Student: The site on this target, a type II toxin-antitoxin system RelE/ParE family toxin from Flavobacterium, mixes hydrophobic side chains with charges of both signs. How does a nanobody cover the greasy part while satisfying the polar groups around it?

The target is: MRKVVISKRATYELEDLFDFLDYKWSIDIRKKVAQKLNKNIEKIRLNPELFPKSTVRNTRKCVVSKQISLYYDFDEKNLNILRIFDTRQDPNKIKKIE

The starting nanobody is: QVQLVESGGGLVQAGGSLRLSCAASRRSVRFFGMAWFRQAPGKEREFVAKINWDGSSTTYGDSVKGRFTISRDNAEYLVYLQMDSLKPEDTAVYYCAANEFLFIPGSEKRVDYWGQGTQVTVSS

Here is the predicted structure of the unmutated complex.
Amino acid sequence: MRKVVISKRATYELEDLFDFLDYKWSIDIRKKVAQKLNKNIEKIRLNPELFPKSTVRNTRKCVVSKQISLYYDFDEKNLNILRIFDTRQDPNKIKKIE
Amino acid sequence: QVQLVESGGGLVQAGGSLRLSCAASRRSVRFFGMAWFRQAPGKEREFVAKINWDGSSTTYGDSVKGRFTISRDNAEYLVYLQMDSLKPEDTAVYYCAANEFLFIPGSEKRVDYWGQGTQVTVSS
């Protein structure tokens, strides 16, 4: 079974997302988002080819919700979570991703 | 609502071993990052060990690395801390901790659930 590895950048993005949700919304909403992230990470860990490759990179995008996406790649041993984005946080951060 | 209950604490002589257990009230805990923290009297709470949801990644505090082992049994919804080569400096209340994400990111600020604690006393 592949090990889930979260990149340094994705870790900061996750912490920013949870801080934003706690501050702007509520701890209950942040917990629900965390549950959704867990479910989707498990889904792609078990079936990492579920989503198509990007045309310019060997990365794949998992749409967690309308506002939240995961970018990942994988090999025989690892599922690598590369980026975590929430369009509600900061439009400028979104532009840097693309 | 998740409740965490620690057990296995007690009095042990230096050089001895103890195994702490943490039982969770909900099956959803199998998807949580889990950790152990400890707090000695008059000191701040200290990170001891953490484990991701499927047990594939573990991290230890420097003072316990090589002596303590964190593990989990998701079929029984249990998390363990095997404590070997105990020293008087290991005397503390030990707390089980959980986060609703697959691992506990960052500091203890992201801990969602704390147990009540179990006392470990190591005599010289």

Tutor: At the start, the binder's CDR3 lies mainly against the target's helices, while CDR2 reaches target K3 and R45. Numbering is sequential along each chain and follows no antibody scheme. Nothing here is measured; all structures and effects on binding are computed. Each trial modifies the best design so far, the template, and is compared with it.

Student: Is N99->D + Y113->L something I'd regret ordering?

Tutor: Probably; predicted binding gets worse. In the template, these CDR3 residues only graze the target, N99 at R30 and Y113 at K31. The variant has no reliable placement, and such light contacts explain neither the loss nor which substitution causes it.

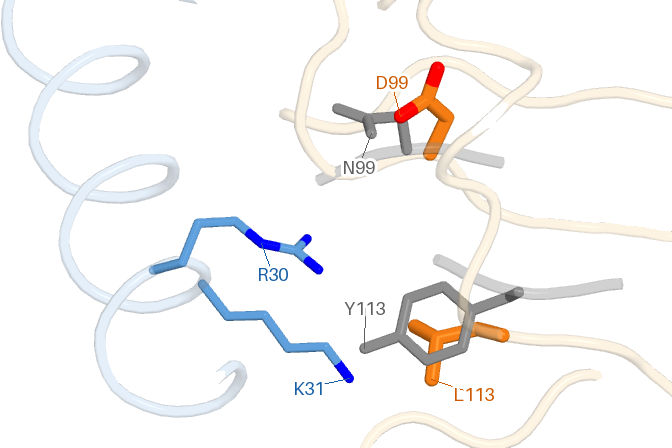
N99->D + Y113->L near target R30 and K31, with old side chains gray, new ones orange and target residues blue. Only one of the repeated predictions is pictured each time, with dashes for its possible hydrogen bonds; the description keeps to bonds found in a majority of the models.

Student: Is F101->D neutral as far as binding goes?

Tutor: No, it's predicted to be detrimental. F101 in CDR3 nestles among target L14, F18, A34, L37 and I41, and with aspartate no convincing complex emerges. A small charged group probably fills that hydrophobic patch poorly and is costly to strip of water.

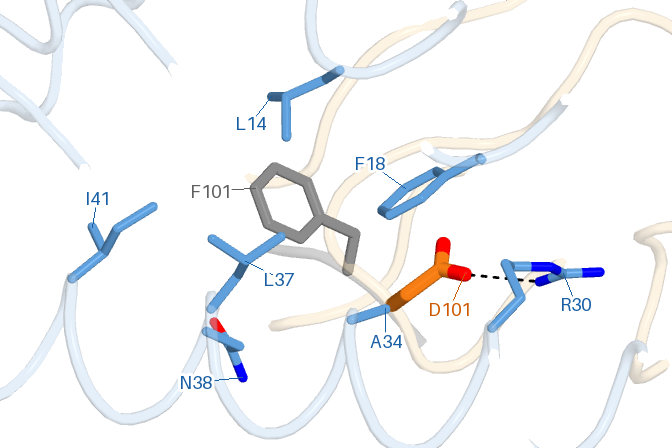
F101->D among target L14, F18, R30, A34, L37, N38 and I41.

Student: Does E100->Y + R110->H bind more tightly than the template?

Tutor: No; modelled binding is weaker. In CDR3, E100 rests on target K31 and hydrogen-bonds to Q35, while R110 lies against target F18 and forms salt bridges with D19 and D22. The variant's position is uncertain. Losing either charge could matter, but this trial cannot separate them.

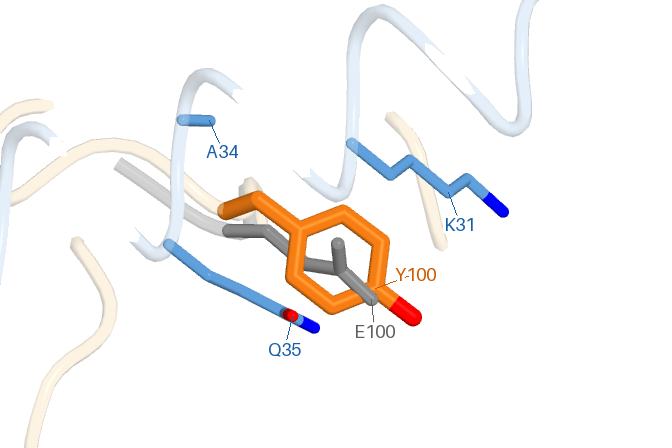
E100->Y, laid onto the template's pose, with target K31, A34 and Q35.

Student: Would one anticipate S56->Q + P105->G to bind less well?

Tutor: No; much better binding is predicted, and this becomes the template. S56 in CDR2 sits against target K3, whereas glutamine brushes M1, R2 and K3. In CDR3, glycine gives up proline's contact with target L14, but binder F103 gains packing on target V4, and binder R110 a salt bridge to target E15. Glycine may let the loop settle differently, though neither substitution can be credited alone.

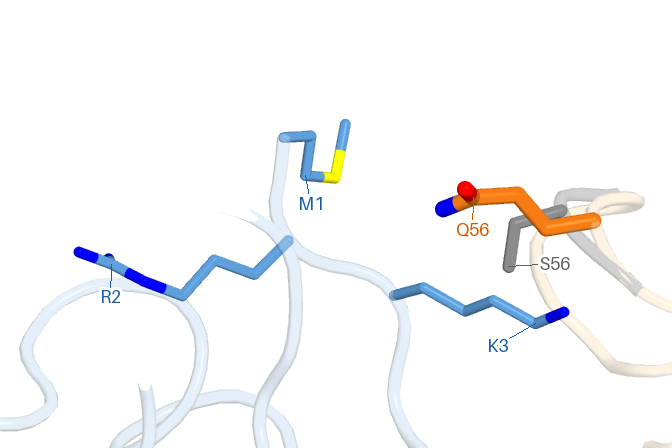
S56->Q beside target M1, R2 and K3.

Student: Is Q56->Y better, worse, or the same as the template?

Tutor: Worse, by prediction. Tyrosine still skims target M1 and K3 but no longer R2, and binder F101 trades contact with target I6 for N38. Flexible glutamine may suit this polar edge better, although these small shifts are not a clear explanation.

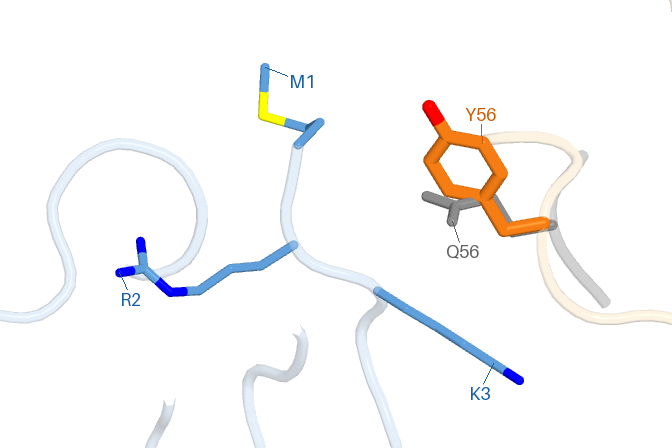
Q56->Y beside target M1, R2 and K3.

Student: Would I regret ordering W53->H + F101->Y?

Tutor: Probably; computed binding gets far worse. W53 in CDR2 leans on target V4 and R45, and binder F101 contacts target I6, L14, F18, L37 and I41. The variant cannot be placed with confidence. A smaller ring at 53 or a hydroxyl in the hydrophobic patch could each be responsible.

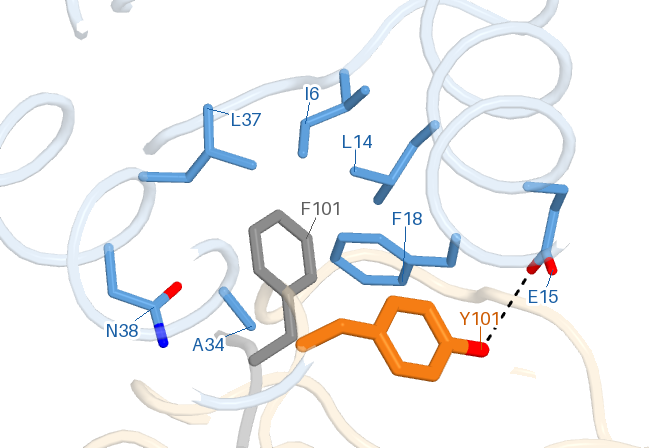
F101->Y among target I6, L14, E15, F18, A34, L37 and N38.

Student: Is N52->S a neutral substitution?

Tutor: No, it's predicted to be highly beneficial, and it joins S56->Q + P105->G in the template. Neither asparagine nor serine at this CDR2 position keeps a steady contact with the target, so contacts do not explain the gain. One guess is that serine helps position the neighboring binder residues W53 and D54.

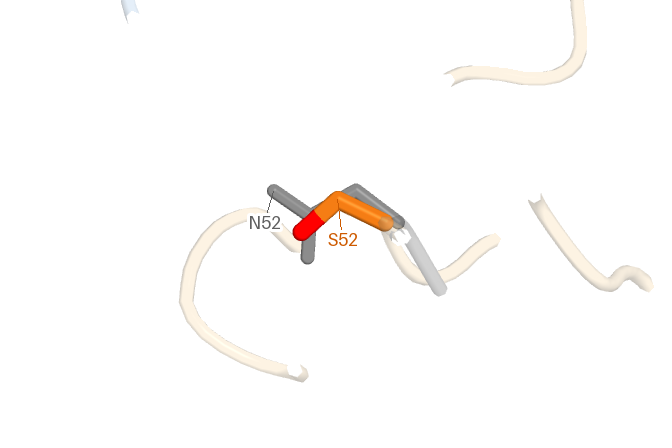
N52->S, with no target residue close enough to be drawn.

Student: Does L102->N bind the target more tightly?

Tutor: No; predicted binding is much weaker. L102 in CDR3 presses against target N38 and I41, and its backbone hydrogen-bonds to N38. With asparagine there is no dependable pose. It is similar in size but polar, so it probably makes a poor partner for target I41.

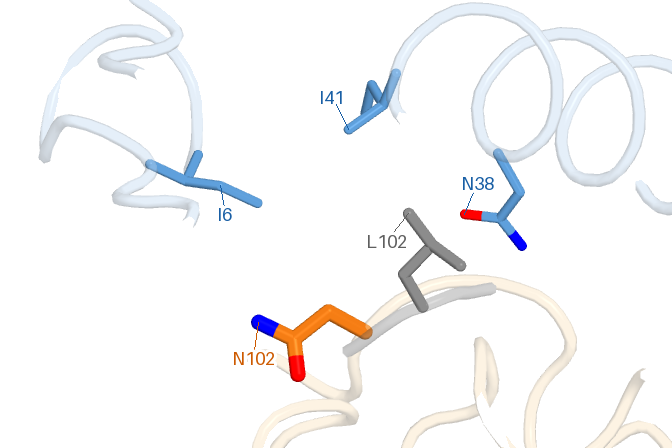
L102->N with target I6, N38 and I41.

Student: Would one expect R110->I to bind less well than the template?

Tutor: Yes, far weaker binding is expected. Binder R110 now forms salt bridges with target E15, D19 and D22 and lies against F18 and R30, despite R30's like charge. The variant finds no well-defined position. Isoleucine is short and uncharged, which presumably leaves that acidic cluster without its main partner.

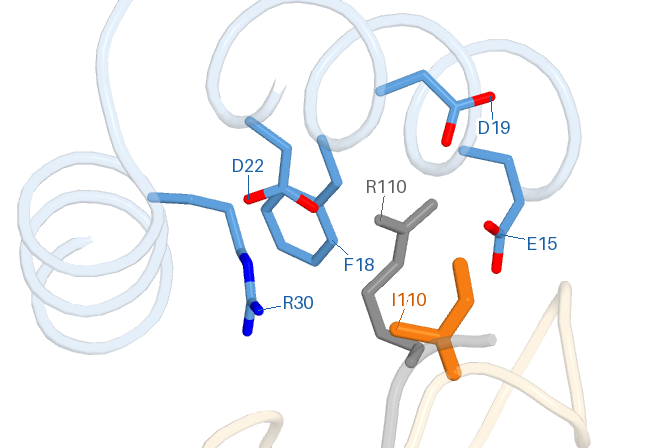
R110->I, laid onto the template's pose, with target E15, F18, D19, D22 and R30.

Student: Is E100->K better, worse, or the same for binding?

Tutor: Much worse, the model predicts. Binder E100 rests on target K31, with hydrogen bonds to Q35 and, through its backbone, to N38. The lysine variant's contacts are uncertain, but a positive charge beside target K31 would plausibly be repelled, and lysine's side chain cannot accept a hydrogen bond as glutamate's does.

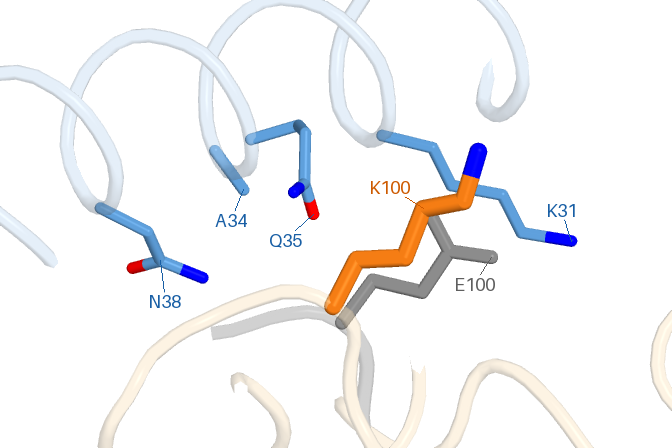
E100->K with target K31, A34, Q35 and N38.

Student: Is F103->L something I'd regret, binding-wise?

Tutor: Probably; predicted binding falls sharply. F103 in CDR3 covers V4 and I6 on a target strand, and the leucine variant yields no trustworthy complex. Since leucine is also hydrophobic, the ring's reach or flat shape seems to matter.

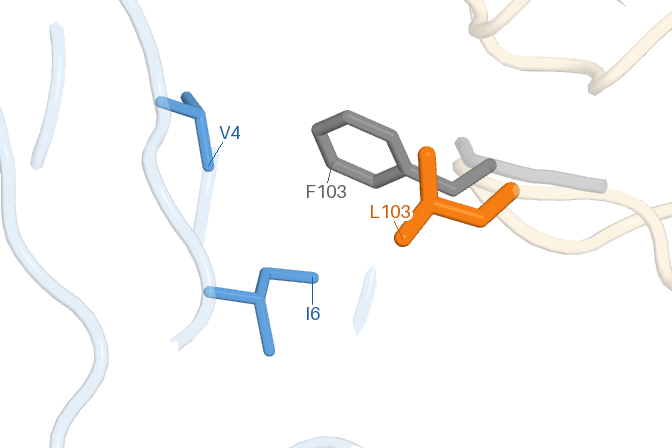
F103->L against target V4 and I6.

Student: Is W53->K + E100->Y neutral for binding?

Tutor: No, it's computed to be very detrimental. It replaces both the ring lying on target V4 and R45 and the carboxylate beside target K31 and Q35, leaving the binding mode unresolved. Lysine near target R45 might add repulsion, but each substitution's share is unknown.

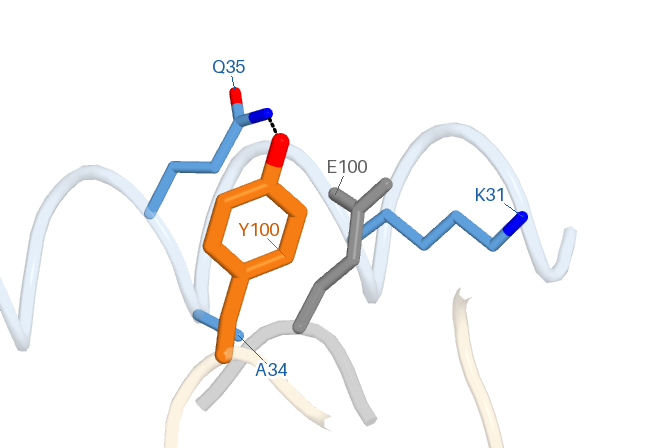
E100->Y with target K31, A34 and Q35.

Student: Does D112->N bind more tightly than the template?

Tutor: No; modelled binding is far weaker. D112 in CDR3 forms a salt bridge with target R30 and touches K31; asparagine keeps only the latter contact. Binder F31 gains contact with target E42, and binder R110 a hydrogen bond to the backbone of target E15, without making up the loss. Because the side chain's shape hardly changes, its charge is probably what counts.

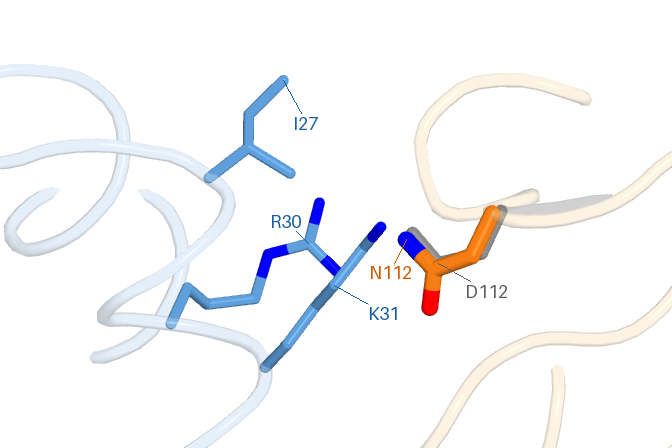
D112->N with target I27, R30 and K31.

Student: Would one anticipate weaker binding from D54->S + F103->Y?

Tutor: Yes, much weaker binding is predicted. Serine cannot supply the salt bridge from CDR2's D54 to target R45, and tyrosine adds a hydroxyl to the ring covering target V4 and I6. Either could hurt, and the variant has no credible pose to inspect.

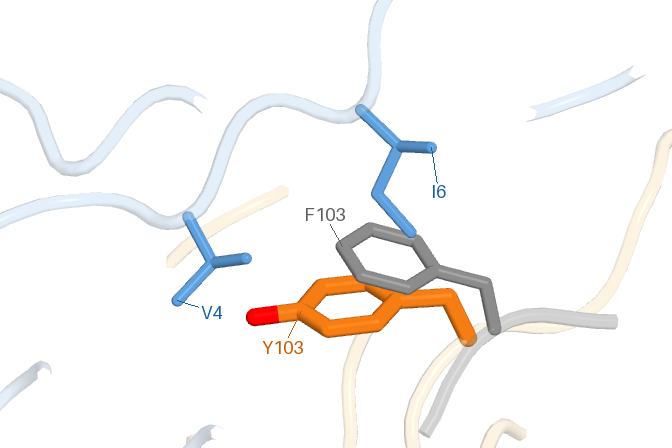
F103->Y against target V4 and I6.

Student: Is L102->I better, worse, or the same?

Tutor: Far worse, in the prediction. Isoleucine keeps both the backbone hydrogen bond to target N38 and the packing on N38 and I41, so the contacts do not account for it. Branching closer to the backbone may strain the loop or subtly spoil the fit.

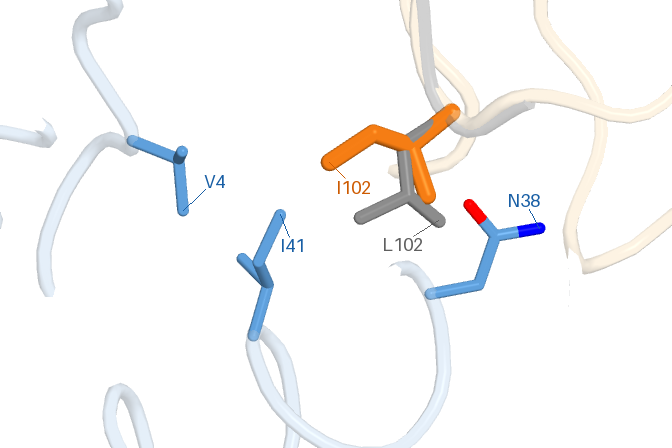
L102->I with target V4, N38 and I41.

Student: Would I regret ordering E100->G + F103->Y?

Tutor: Probably; binding is expected to get worse. The nanobody adopts a different pose. Its residue 100 leaves target K31, Q35 and N38 and only grazes V4 and R45, while its residue 103 moves from target V4 and I6 to N38. This suggests that one or both original side chains help set the loop's position.

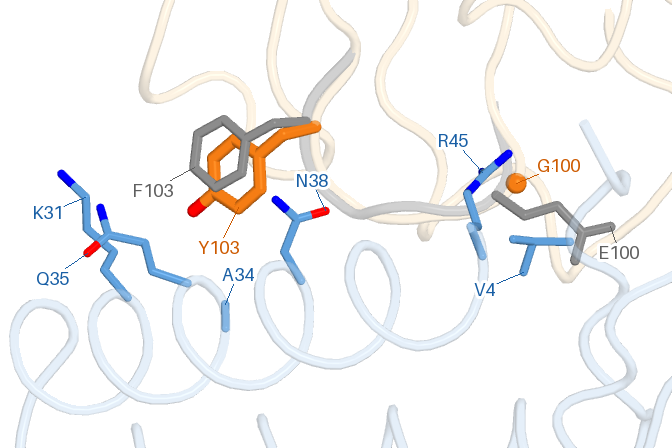
E100->G + F103->Y, with the old binder laid onto the new pose, near target V4, K31, A34, Q35, N38 and R45.

Student: Is L102->Y + R110->Y a neutral change?

Tutor: No, it's predicted to be strongly detrimental, with no settled placement on the target. Tyrosine may be too bulky for leucine's place against target N38 and I41, and it cannot reproduce arginine's salt bridges to target E15, D19 and D22. Either substitution might be enough.

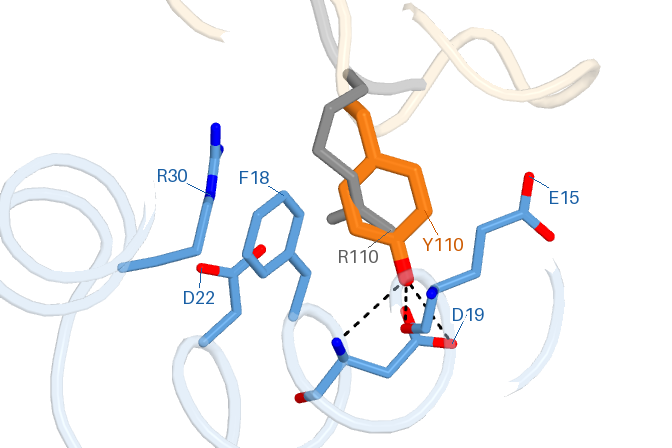
R110->Y with target E15, F18, D19, D22 and R30.

Student: Does W53->H on its own bind more tightly than the template?

Tutor: No; computed binding is much weaker. Histidine hydrogen-bonds to target E42, which binder F31 now also touches, but tryptophan's packing on target V4 and R45 is gone. The broad ring is apparently worth more than the new polar contact.

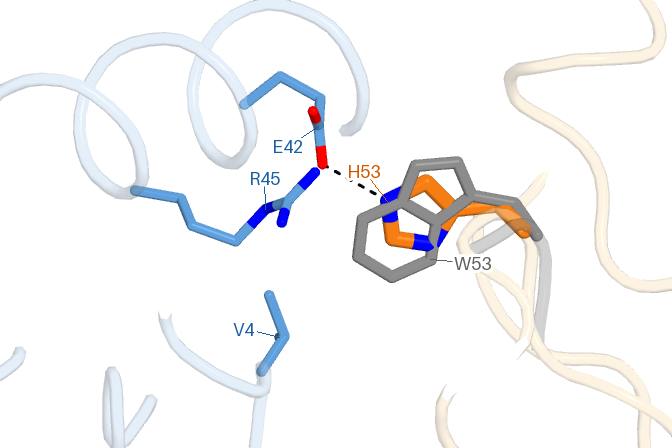
W53->H with target V4, E42 and R45.

Student: Which design comes out best overall?

Tutor: The one carrying N52->S + S56->Q + P105->G. It is predicted to bind far better than the start, with a confidently modelled interface.

Its sequence is: QVQLVESGGGLVQAGGSLRLSCAASRRSVRFFGMAWFRQAPGKEREFVAKISWDGQSTTYGDSVKGRFTISRDNAEYLVYLQMDSLKPEDTAVYYCAANEFLFIGGSEKRVDYWGQGTQVTVSS

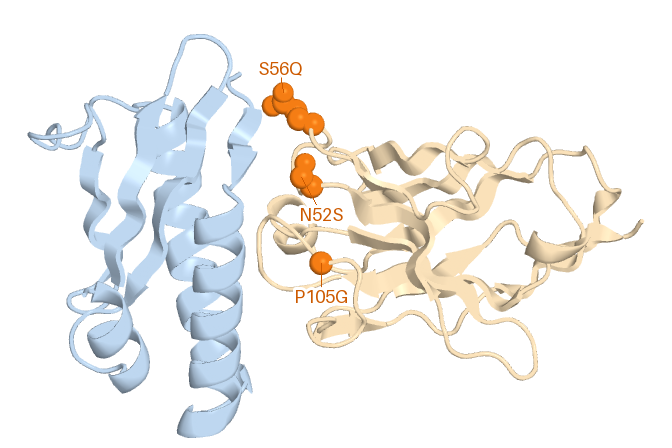
The whole final complex, with the target pale blue, the binder pale orange and the side chains that differ from the start as orange spheres.

Student: What does this target want from a binder?

Tutor: The predictions favor a closely fitted hydrophobic center. Binder F101 occupies the patch formed by target I6, L14, F18, A34, L37 and I41, with binder L102 against target N38 and I41. Binder F103 covers target V4 and I6, and binder W53 lies on target V4 and R45. The backbone at binder positions 100 and 102 hydrogen-bonds to target N38.

Around that center, they favor complementary charges. Binder R110 meets target E15, D19 and D22, with binder K109 also pairing with D19. The binder's acidic D112, E100 and D54 sit by target R30, K31 and R45, respectively, though D54 is never changed alone and K109 is untested.

The predicted gains come from outside those anchors: serine at binder 52, and glutamine at 56 together with glycine at 105. The predictions disfavor removing or reversing the paired charges, putting polar side chains in the hydrophobic center, and shrinking its rings. Even conservative-looking substitutions such as L102->I, F103->L and D112->N carry a large predicted cost.